The starting design was a 65-residue minibinder modelled against a thioesterase family protein from Microvirga. All structures and binding effects described here were predicted by computation, and none was measured.

Target sequence: MAAPWISVRETVRDEWVDFNGHMTNAAYVAAFDIASVALLHRVGIDPVYRDAKRCSTFALELHTVFHRELPPKAPYEIETRVLDFDAKRIHLFHQIKHAQENFLAASLEVVTIHVDLNQRRSTPLPTEIVDRLTDFRRASDALGWPEIAGRRVGLKRD

Starting binder sequence: MDLFYQALEIATLLARKFGAEIESVFVPVDSRDETEFVFETDGITVYVKFRYEDGKRIVSVRVER

Predicted complex (target, then binder):
């Protein structure tokens, strides 16, 4: 079954809407951060992992493109994909869509890096997490590379 | 809404994940197509860029140590 994973199902929160009745740029970034956390938790990078292994992830860069505004109280879903990863870094792609009208409101790419909190430096992802990322990557590959991804964000290997 | 306050909110969100607080800001780029805010902390620098491309609003963020 080649369908994107839905990381978030929610309605636009009242505090995300400005005086003009529009969800702010910062609000979209906050919503996408929730989606990134959901993906990381799903592959095993959660508070239990952080406490046990003293490792976590930090965003290095992100890129958000806005297409169409979500109205206040709109039901939305965020689709989350793992586009790529290497020994230490994960490239995620998110799309937020109106859950009933199915229009794309915005997309976000983020590169995050796995860090040893004690040594305060990047460290390789453990095998069990790599295995789960591989499953997500394979599912994402089956959908094809998103046209709007990879222009400015990605894993630089050279 | 003022782009500065949105940029500050984004940078604050990211800086808190590093356990850092914003100490200063400057604007190296402010043009017709692009505005960039640079937020300094005691450990990282957060670059927040607002840009228009093909009629679409784009926000790009980069974090440096």
């Amino acid at each position: 079954m080649a369908a994107p994973w839905i990381s978030v199902r929610e309605t636009v929160r009242d505090e995300w809407v400005d005086f003009n009745g529009h969800m702010t740029n910062a609000a979209y970034v906050a919503a996408f951060d929730i989606a990134s956390v959901a993906l990381l938790h799903r592959v095993g990078i959660d508070p239990v992992y952080r406490d046990a292994k003293r490792c976590s992830t930090f965003a290095l860069e992100l890129h958000t493109v806005f297409h169409r505004e979500l109205p206040p109280k709109a039901p939305y879903e965020i689709e989350t994909r793992v586009l790529d990863f290497d020994a230490k870094r994960i490239h995620l792609f998110h799309q937020i869509k109106h859950a009933q009208e199915n229009f794309l409101a915005a997309s976000l790419e983020v590169v995050t890096i796995h860090v040893d909190l004690n040594q305060r430096r990047s460290t390789p992802l453990p095998t069990e997490i790599v295995d789960r990322l591989t499953d997500f990557r394979r599912a994402s590959d089956a959908l094809g590379w998103p046209e709007i991804a990879g222009r400015r964000v990605g894993l630089k290997r050279d | 809404m003022d782009l500065f306050y949105q940029a500050l909110e984004i940078a604050t969100l990211l800086a808190r994940k590093f356990g850092a607080e914003i100490e200063s800001v400057f604007v190296p780029v402010d043009s017709r197509d692009e505005t960039e805010f640079v937020f300094e902390t005691d450990g990282i620098t957060v670059y927040v860029k607002f840009r228009y491309e093909d009629g679409k609003r784009i926000v790009s963020v980069r974090v440096e140590r």

The binder's fourth strand ran alongside a target strand, with binder Arg57, Val59, Val61 and Val63 making backbone hydrogen bonds to target Phe66, Thr64, Leu62 and Leu60, respectively. Its first helix lay against a target helix, where binder Gln6 hydrogen-bonded to Asn25, binder Ile10 rested on Ala26 and Val29, and binder Lys17 formed a salt bridge with Asp33. This was the initial working design, and each variant was built from and compared with the working design of the moment.

With Q6E, in the first helix, predicted affinity increased. The glutamine had hydrogen-bonded to both the side chain and backbone of target Asn25. Glutamate kept those bonds and added one to the backbone of target Ala26. These residues begin a helix, where exposed backbone NH groups tend to welcome a negative charge, which probably explains the gain. Q6E joined the working design.

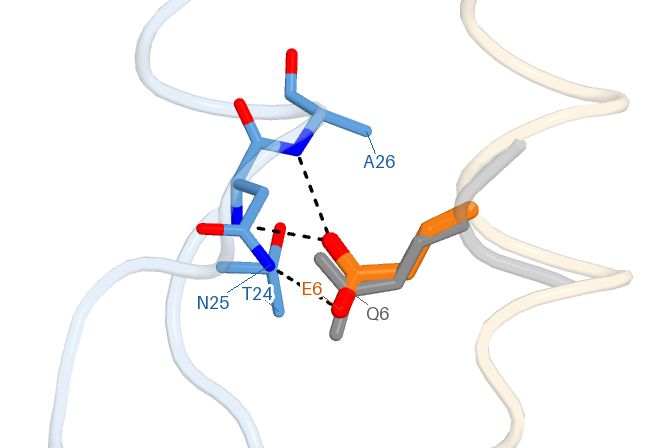
Q6E is shown beside target Thr24, Asn25 and Ala26, with the old side chain in gray, the new one in orange and target residues in blue. The close-ups each come from a single predicted structure, whose polar contacts are dashed; only those that persist from model to model count as bonds in the text.

R57K, on the fourth strand, underperformed in silico and was dropped. Lysine preserved the backbone pairing and packing with target Phe66, but merely touched target Asn25 where arginine had made a hydrogen bond. Binder Leu13 also lost contact with target Asp33. Since the charge was unchanged, the missing hydrogen bond was a plausible cause.

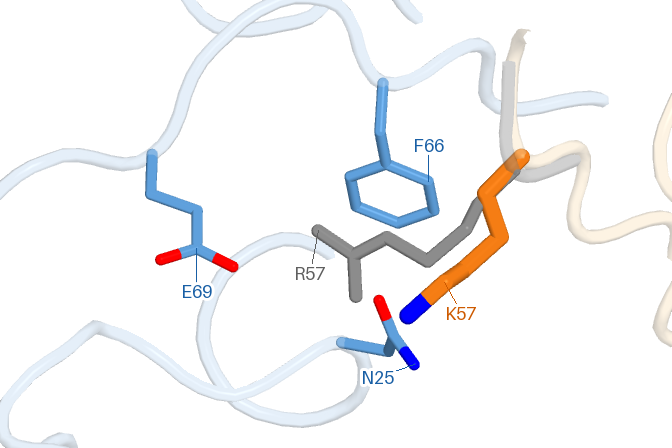
R57K is shown with target Asn25, Phe66 and Glu69.

V63I/R65S left predicted affinity about the same and was not kept. At the end of the fourth strand, Ile63 retained valine's backbone bond and packing with target Leu60, though not its contact with target Phe58. Neither arginine nor serine at the binder's terminal position 65 held a steady contact, so little was at stake there.

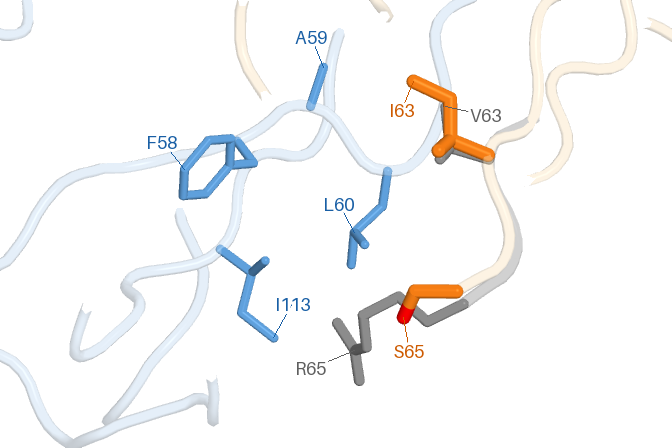
V63I/R65S is shown with target Phe58, Ala59, Leu60 and Ile113.

I58L was computed to be unfavorable, and the working design stayed as it was. On the fourth strand, isoleucine had only grazed target residues His63 through Phe66, whereas leucine settled against His63 and Val65. The closer contact does not explain the loss, although leucine's weaker preference for strands may have contributed.

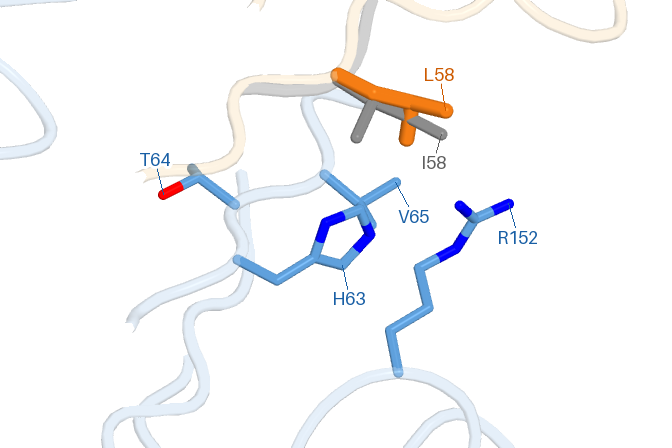
I58L is shown with target His63, Thr64, Val65 and Arg152.

E53I/V61R was expected to hurt binding severely and was discarded. The variant could not be placed on the target with confidence, so its contacts were unknown. Previously, Glu53 on the binder's third strand had formed a salt bridge with target Arg152, and binder Val61 had paired and packed with target Leu62. Removing the bridge or forcing a long, charged side chain into a nonpolar site could each have done harm.

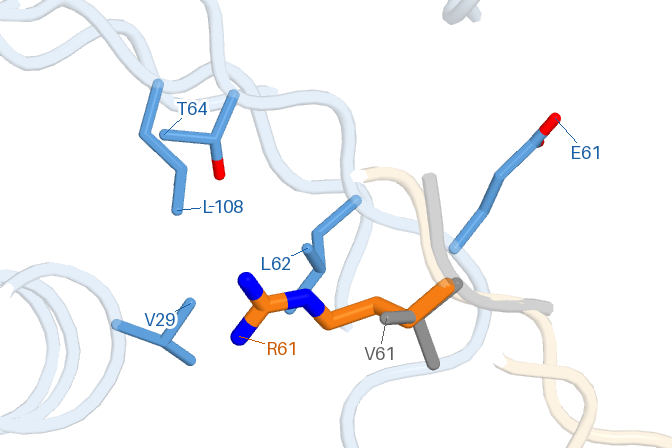
V61R is shown with target Val29, Glu61, Leu62, Thr64 and Leu108, with the variant laid onto the earlier design's pose.

For E6A/L13F/E53R, predicted affinity decreased sharply, and none of the edits was retained. Binder Ala6 still touched target Asn25 but lost the hydrogen bonds to it and to Ala26. Binder Arg53 replaced a salt bridge with a positive charge near the equally positive target Arg152. In the binder's helix, Phe13 met the same target residues as leucine had: Val29, Ala30 and Asp33. The two polar changes were thus the likelier culprits, though neither was tested alone.

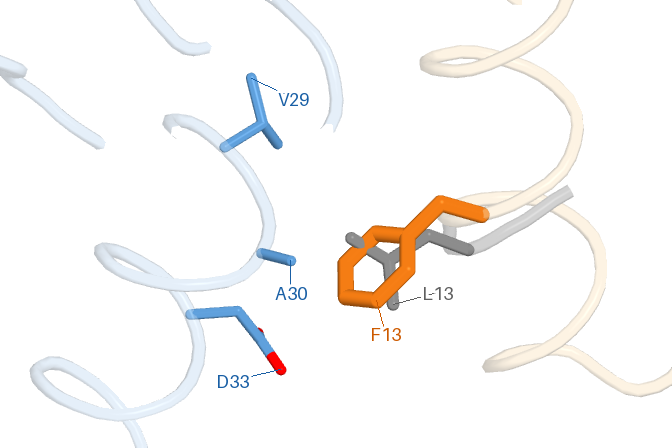
L13F is shown with target Val29, Ala30 and Asp33.

F18L/I58S outperformed the working design in silico and replaced it. At the end of the binder's helix, Leu18 kept phenylalanine's contact with target Phe58. On the strand, binder Ser58 rested against target Val65 in place of isoleucine's several glancing contacts. Smaller side chains may have let the surfaces fit together more easily, but the benefit could not be assigned to either edit.

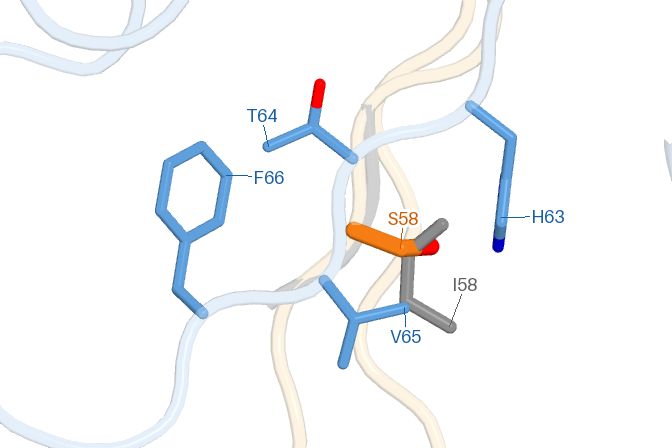
I58S is shown with target His63, Thr64, Val65 and Phe66.

R57K, made on this new background, was computed to be neutral and was not adopted. This time lysine reproduced all of arginine's contacts, including the hydrogen bond to target Asn25. Taken together, the two lysine variants suggested that this bond mattered more than which basic residue supplied it, and showed how an edit's effect can depend on its neighbors.

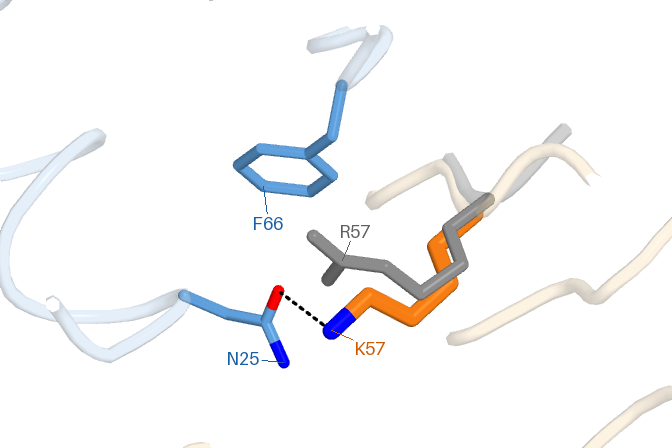
R57K is shown with target Asn25 and Phe66.

E9Q/I10V/V63L underperformed badly in silico and was set aside. In the binder's helix, Gln9 touched target Ala26 just as glutamate had, but the shorter Val10 no longer reached target Val29. Binder Leu63 kept its backbone bond to target Leu60 while losing the side-chain packing, and binder Phe50 came away from target Asn25. Chemically conservative edits had apparently loosened the fit along both helix and strand.

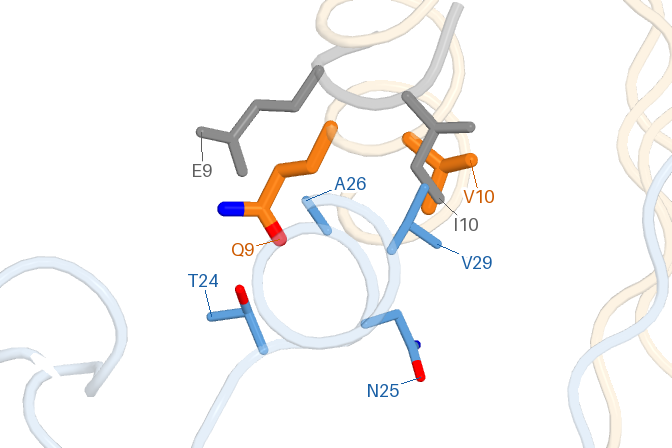
E9Q/I10V is shown with target Thr24, Asn25, Ala26 and Val29.

E6V/K17P/E53D was computed to be strongly unfavorable and was not carried forward. Binder Val6 lay against target Asn25 and Ala26 without glutamate's hydrogen bonds, and binder Phe50, Arg57 and Val59 all lost their contacts with Asn25 too. Binder Pro17 still touched target Phe58 but gave up the salt bridge to target Asp33, and proline also tends to disrupt helices. Binder Asp53 formed a salt bridge with target Arg152, which glutamate had only brushed in this working design, so the helix edits seemed more likely to blame.

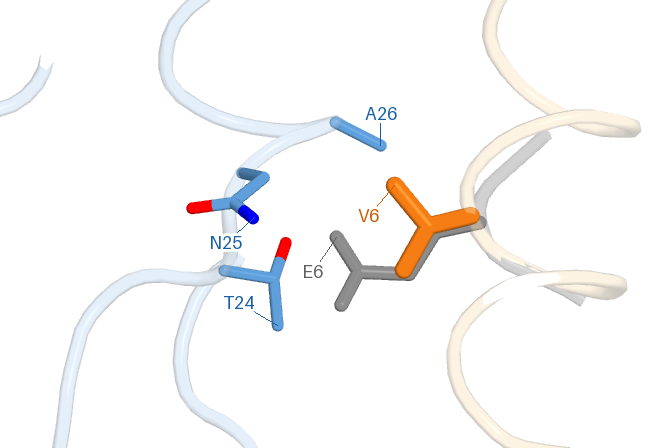
E6V is shown with target Thr24, Asn25 and Ala26.

L18V/F50L/V61F brought a large decrease in predicted affinity and was rejected. No reliable binding arrangement emerged. The original binder residues Leu18, Phe50 and Val61 had leaned on target Phe58, Asn25 and Leu62, respectively. Shrinking the first two may have left gaps, while a phenyl ring at binder position 61 may have crowded the paired strands, as arginine might have done earlier.

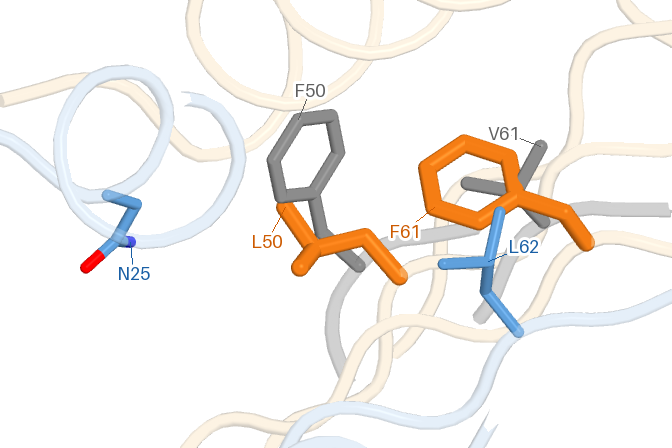
F50L/V61F is shown with target Asn25 and Leu62.

V63I alone made no appreciable difference to predicted affinity, so the working design was unchanged. Isoleucine held the backbone bond to target Leu60, while the side-chain contact moved from Leu60 to neighboring Ala59. Valine and isoleucine both branch at the beta carbon and suit strands, which may be why they were interchangeable here.

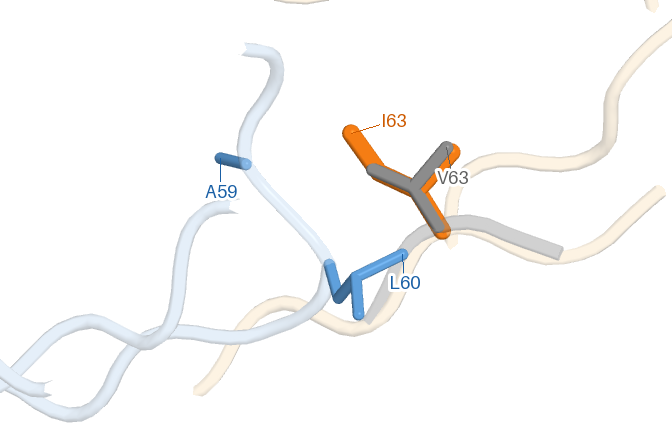
V63I is shown with target Ala59 and Leu60.

L14F/S60T/V63I was expected to help binding, and all three edits entered the working design. In the binder's helix, Leu14 had scarcely reached target Ala59 and Leu62. Phenylalanine pressed against both and against target Val29, spanning the nonpolar surface between the target's helix and strand. Binder Thr60 preserved serine's hydrogen bond to target His63 with a more strand-friendly side chain, and binder Ile63 again met target Ala59. Because V63I had been neutral alone, the added packing of Phe14 was an attractive explanation, but a contribution from S60T or from the combination remained possible.

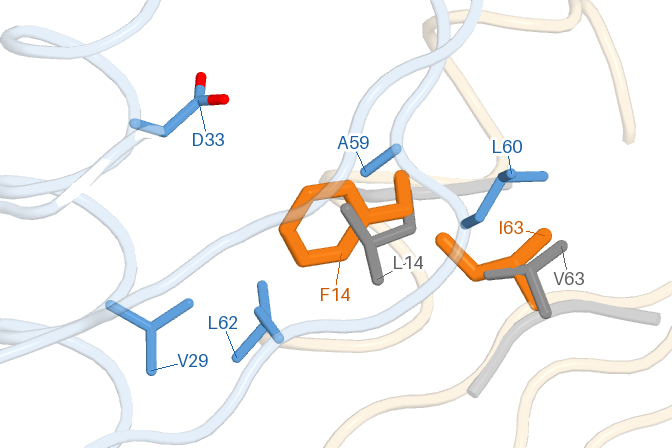
L14F/V63I is shown with target Val29, Asp33, Ala59, Leu60 and Leu62.

L18Y performed on a par with the working design in silico and was not taken up. Tyrosine stayed against target Phe58 and added a hydrogen bond to the backbone of target Ala59. Among other shifts, however, binder Phe14 lost its contact with that alanine, and binder Leu13 moved from target Asp33 to Ala30. The gains and losses may have cancelled.

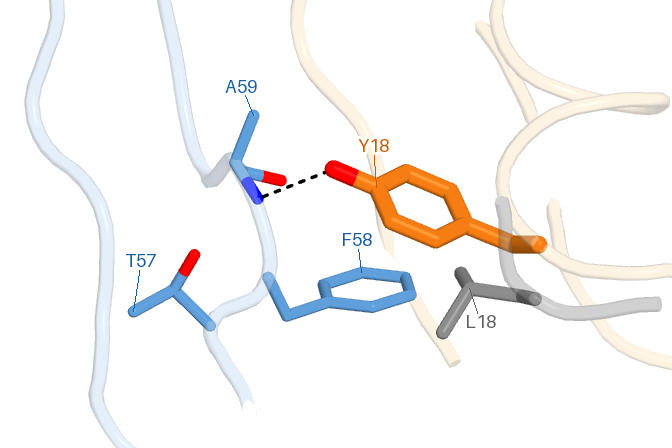
L18Y is shown with target Thr57, Phe58 and Ala59.

With E53M/R57L/S58K, predicted affinity decreased steeply, and the variant was dropped. Binder Met53 lost the salt bridge to target Arg152. Binder Leu57 maintained the pairing and packing with target Phe66 but could not hydrogen-bond to target Asn25, while binder Lys58 touched target Val65 as serine had. The binder also shifted on the target, and its Phe50 left Asn25. The two lost polar interactions offered a reasonable explanation, though the longer side chain at binder position 58 may have added to the cost.

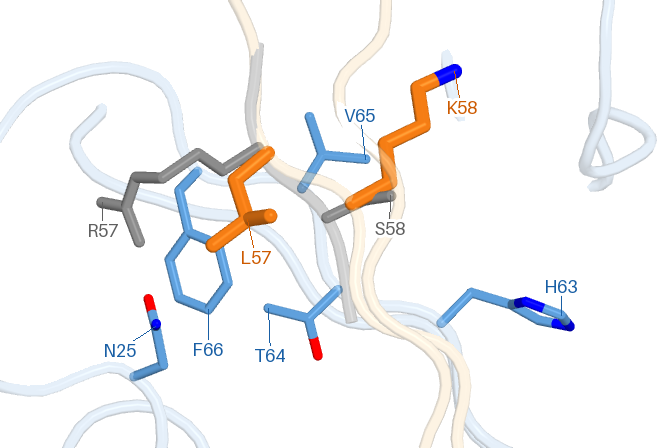
R57L/S58K is shown with target Asn25, His63, Thr64, Val65 and Phe66.

I10K/L13F/K56E was expected to hurt binding greatly and was not kept. Its placement was too uncertain for new contacts to be read. In the working design, binder Ile10 had covered target Ala26 and Val29, binder Leu13 had touched target Asp33, and binder Lys56 had lain against target His67. Putting lysine's charge on the nonpolar patch beneath Ile10 was a plausible problem, but the other edits could not be cleared.

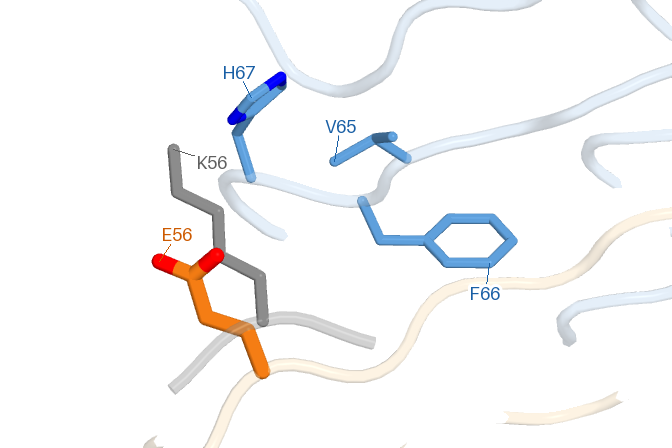
K56E is shown with target Val65, Phe66 and His67, with the variant laid onto the earlier design's pose.

V29K/D42P left predicted affinity essentially unchanged and was not adopted. Both positions lay in binder loops and made no lasting contact with the target before or after, which probably explains why such large chemical changes were tolerated.

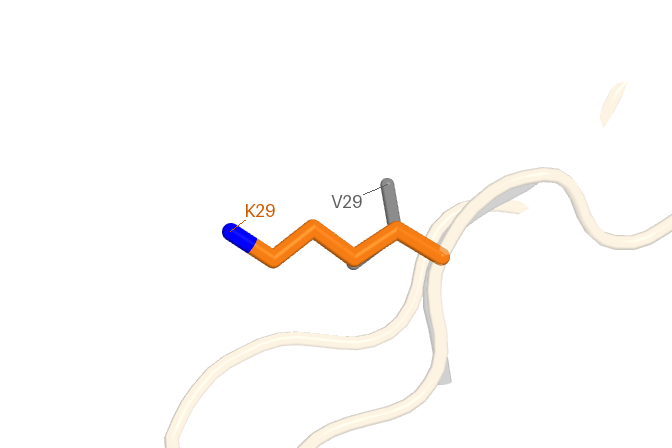
The binder's V29K edit is shown, with no target residue close enough to be drawn.

The best design overall therefore carried Q6E/L14F/F18L/I58S/S60T/V63I. It far outperformed the starting design in silico, and its interface was predicted with confidence.

Final binder sequence: MDLFYEALEIATLFARKLGAEIESVFVPVDSRDETEFVFETDGITVYVKFRYEDGKRSVTVRIER

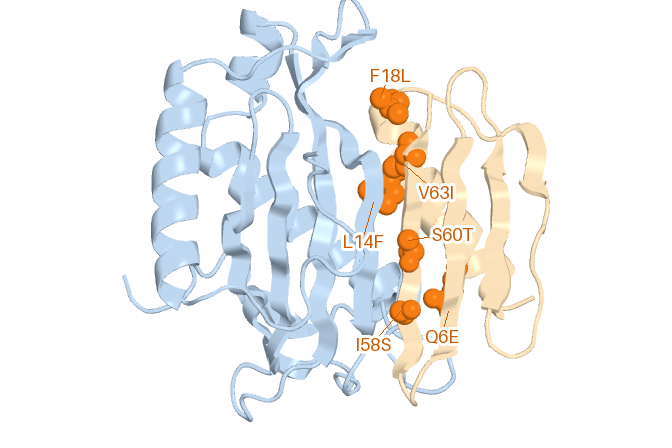
The whole final complex is shown with the target in pale blue, the binder in pale orange and the side chains that differ from the start as orange spheres.

The predictions favored a binder that paired its strand with target Leu60 through Phe66 and surrounded target Asn25. The clearest single gain came from glutamate at binder position 6, accepting hydrogen bonds at the start of the target helix. A hydrogen-bond donor at binder position 57 appeared to support the same site, with binder Phe50 and Val59 packed around it. The favored nonpolar contacts placed binder Ile10 on target Ala26 and Val29, binder Phe14 across target Val29, Ala59 and Leu62, and leucine or tyrosine at binder position 18 on target Phe58. Along the binder's strand, the preferred pattern was a small serine at 58, a hydroxyl at 60 for target His63, a compact valine at 61, and valine or isoleucine at 63. Binder Lys17 and Glu53 complemented the charges of target Asp33 and Arg152.

The predictions disfavored leucine at binder position 58 and variants that stripped hydrogen bonds from target Asn25. They also went against variants that broke the salt bridges, put proline in the binder's helix, shortened or charged its position 10, or enlarged its position 61, although these warnings came from combined edits and were less certain for any one residue.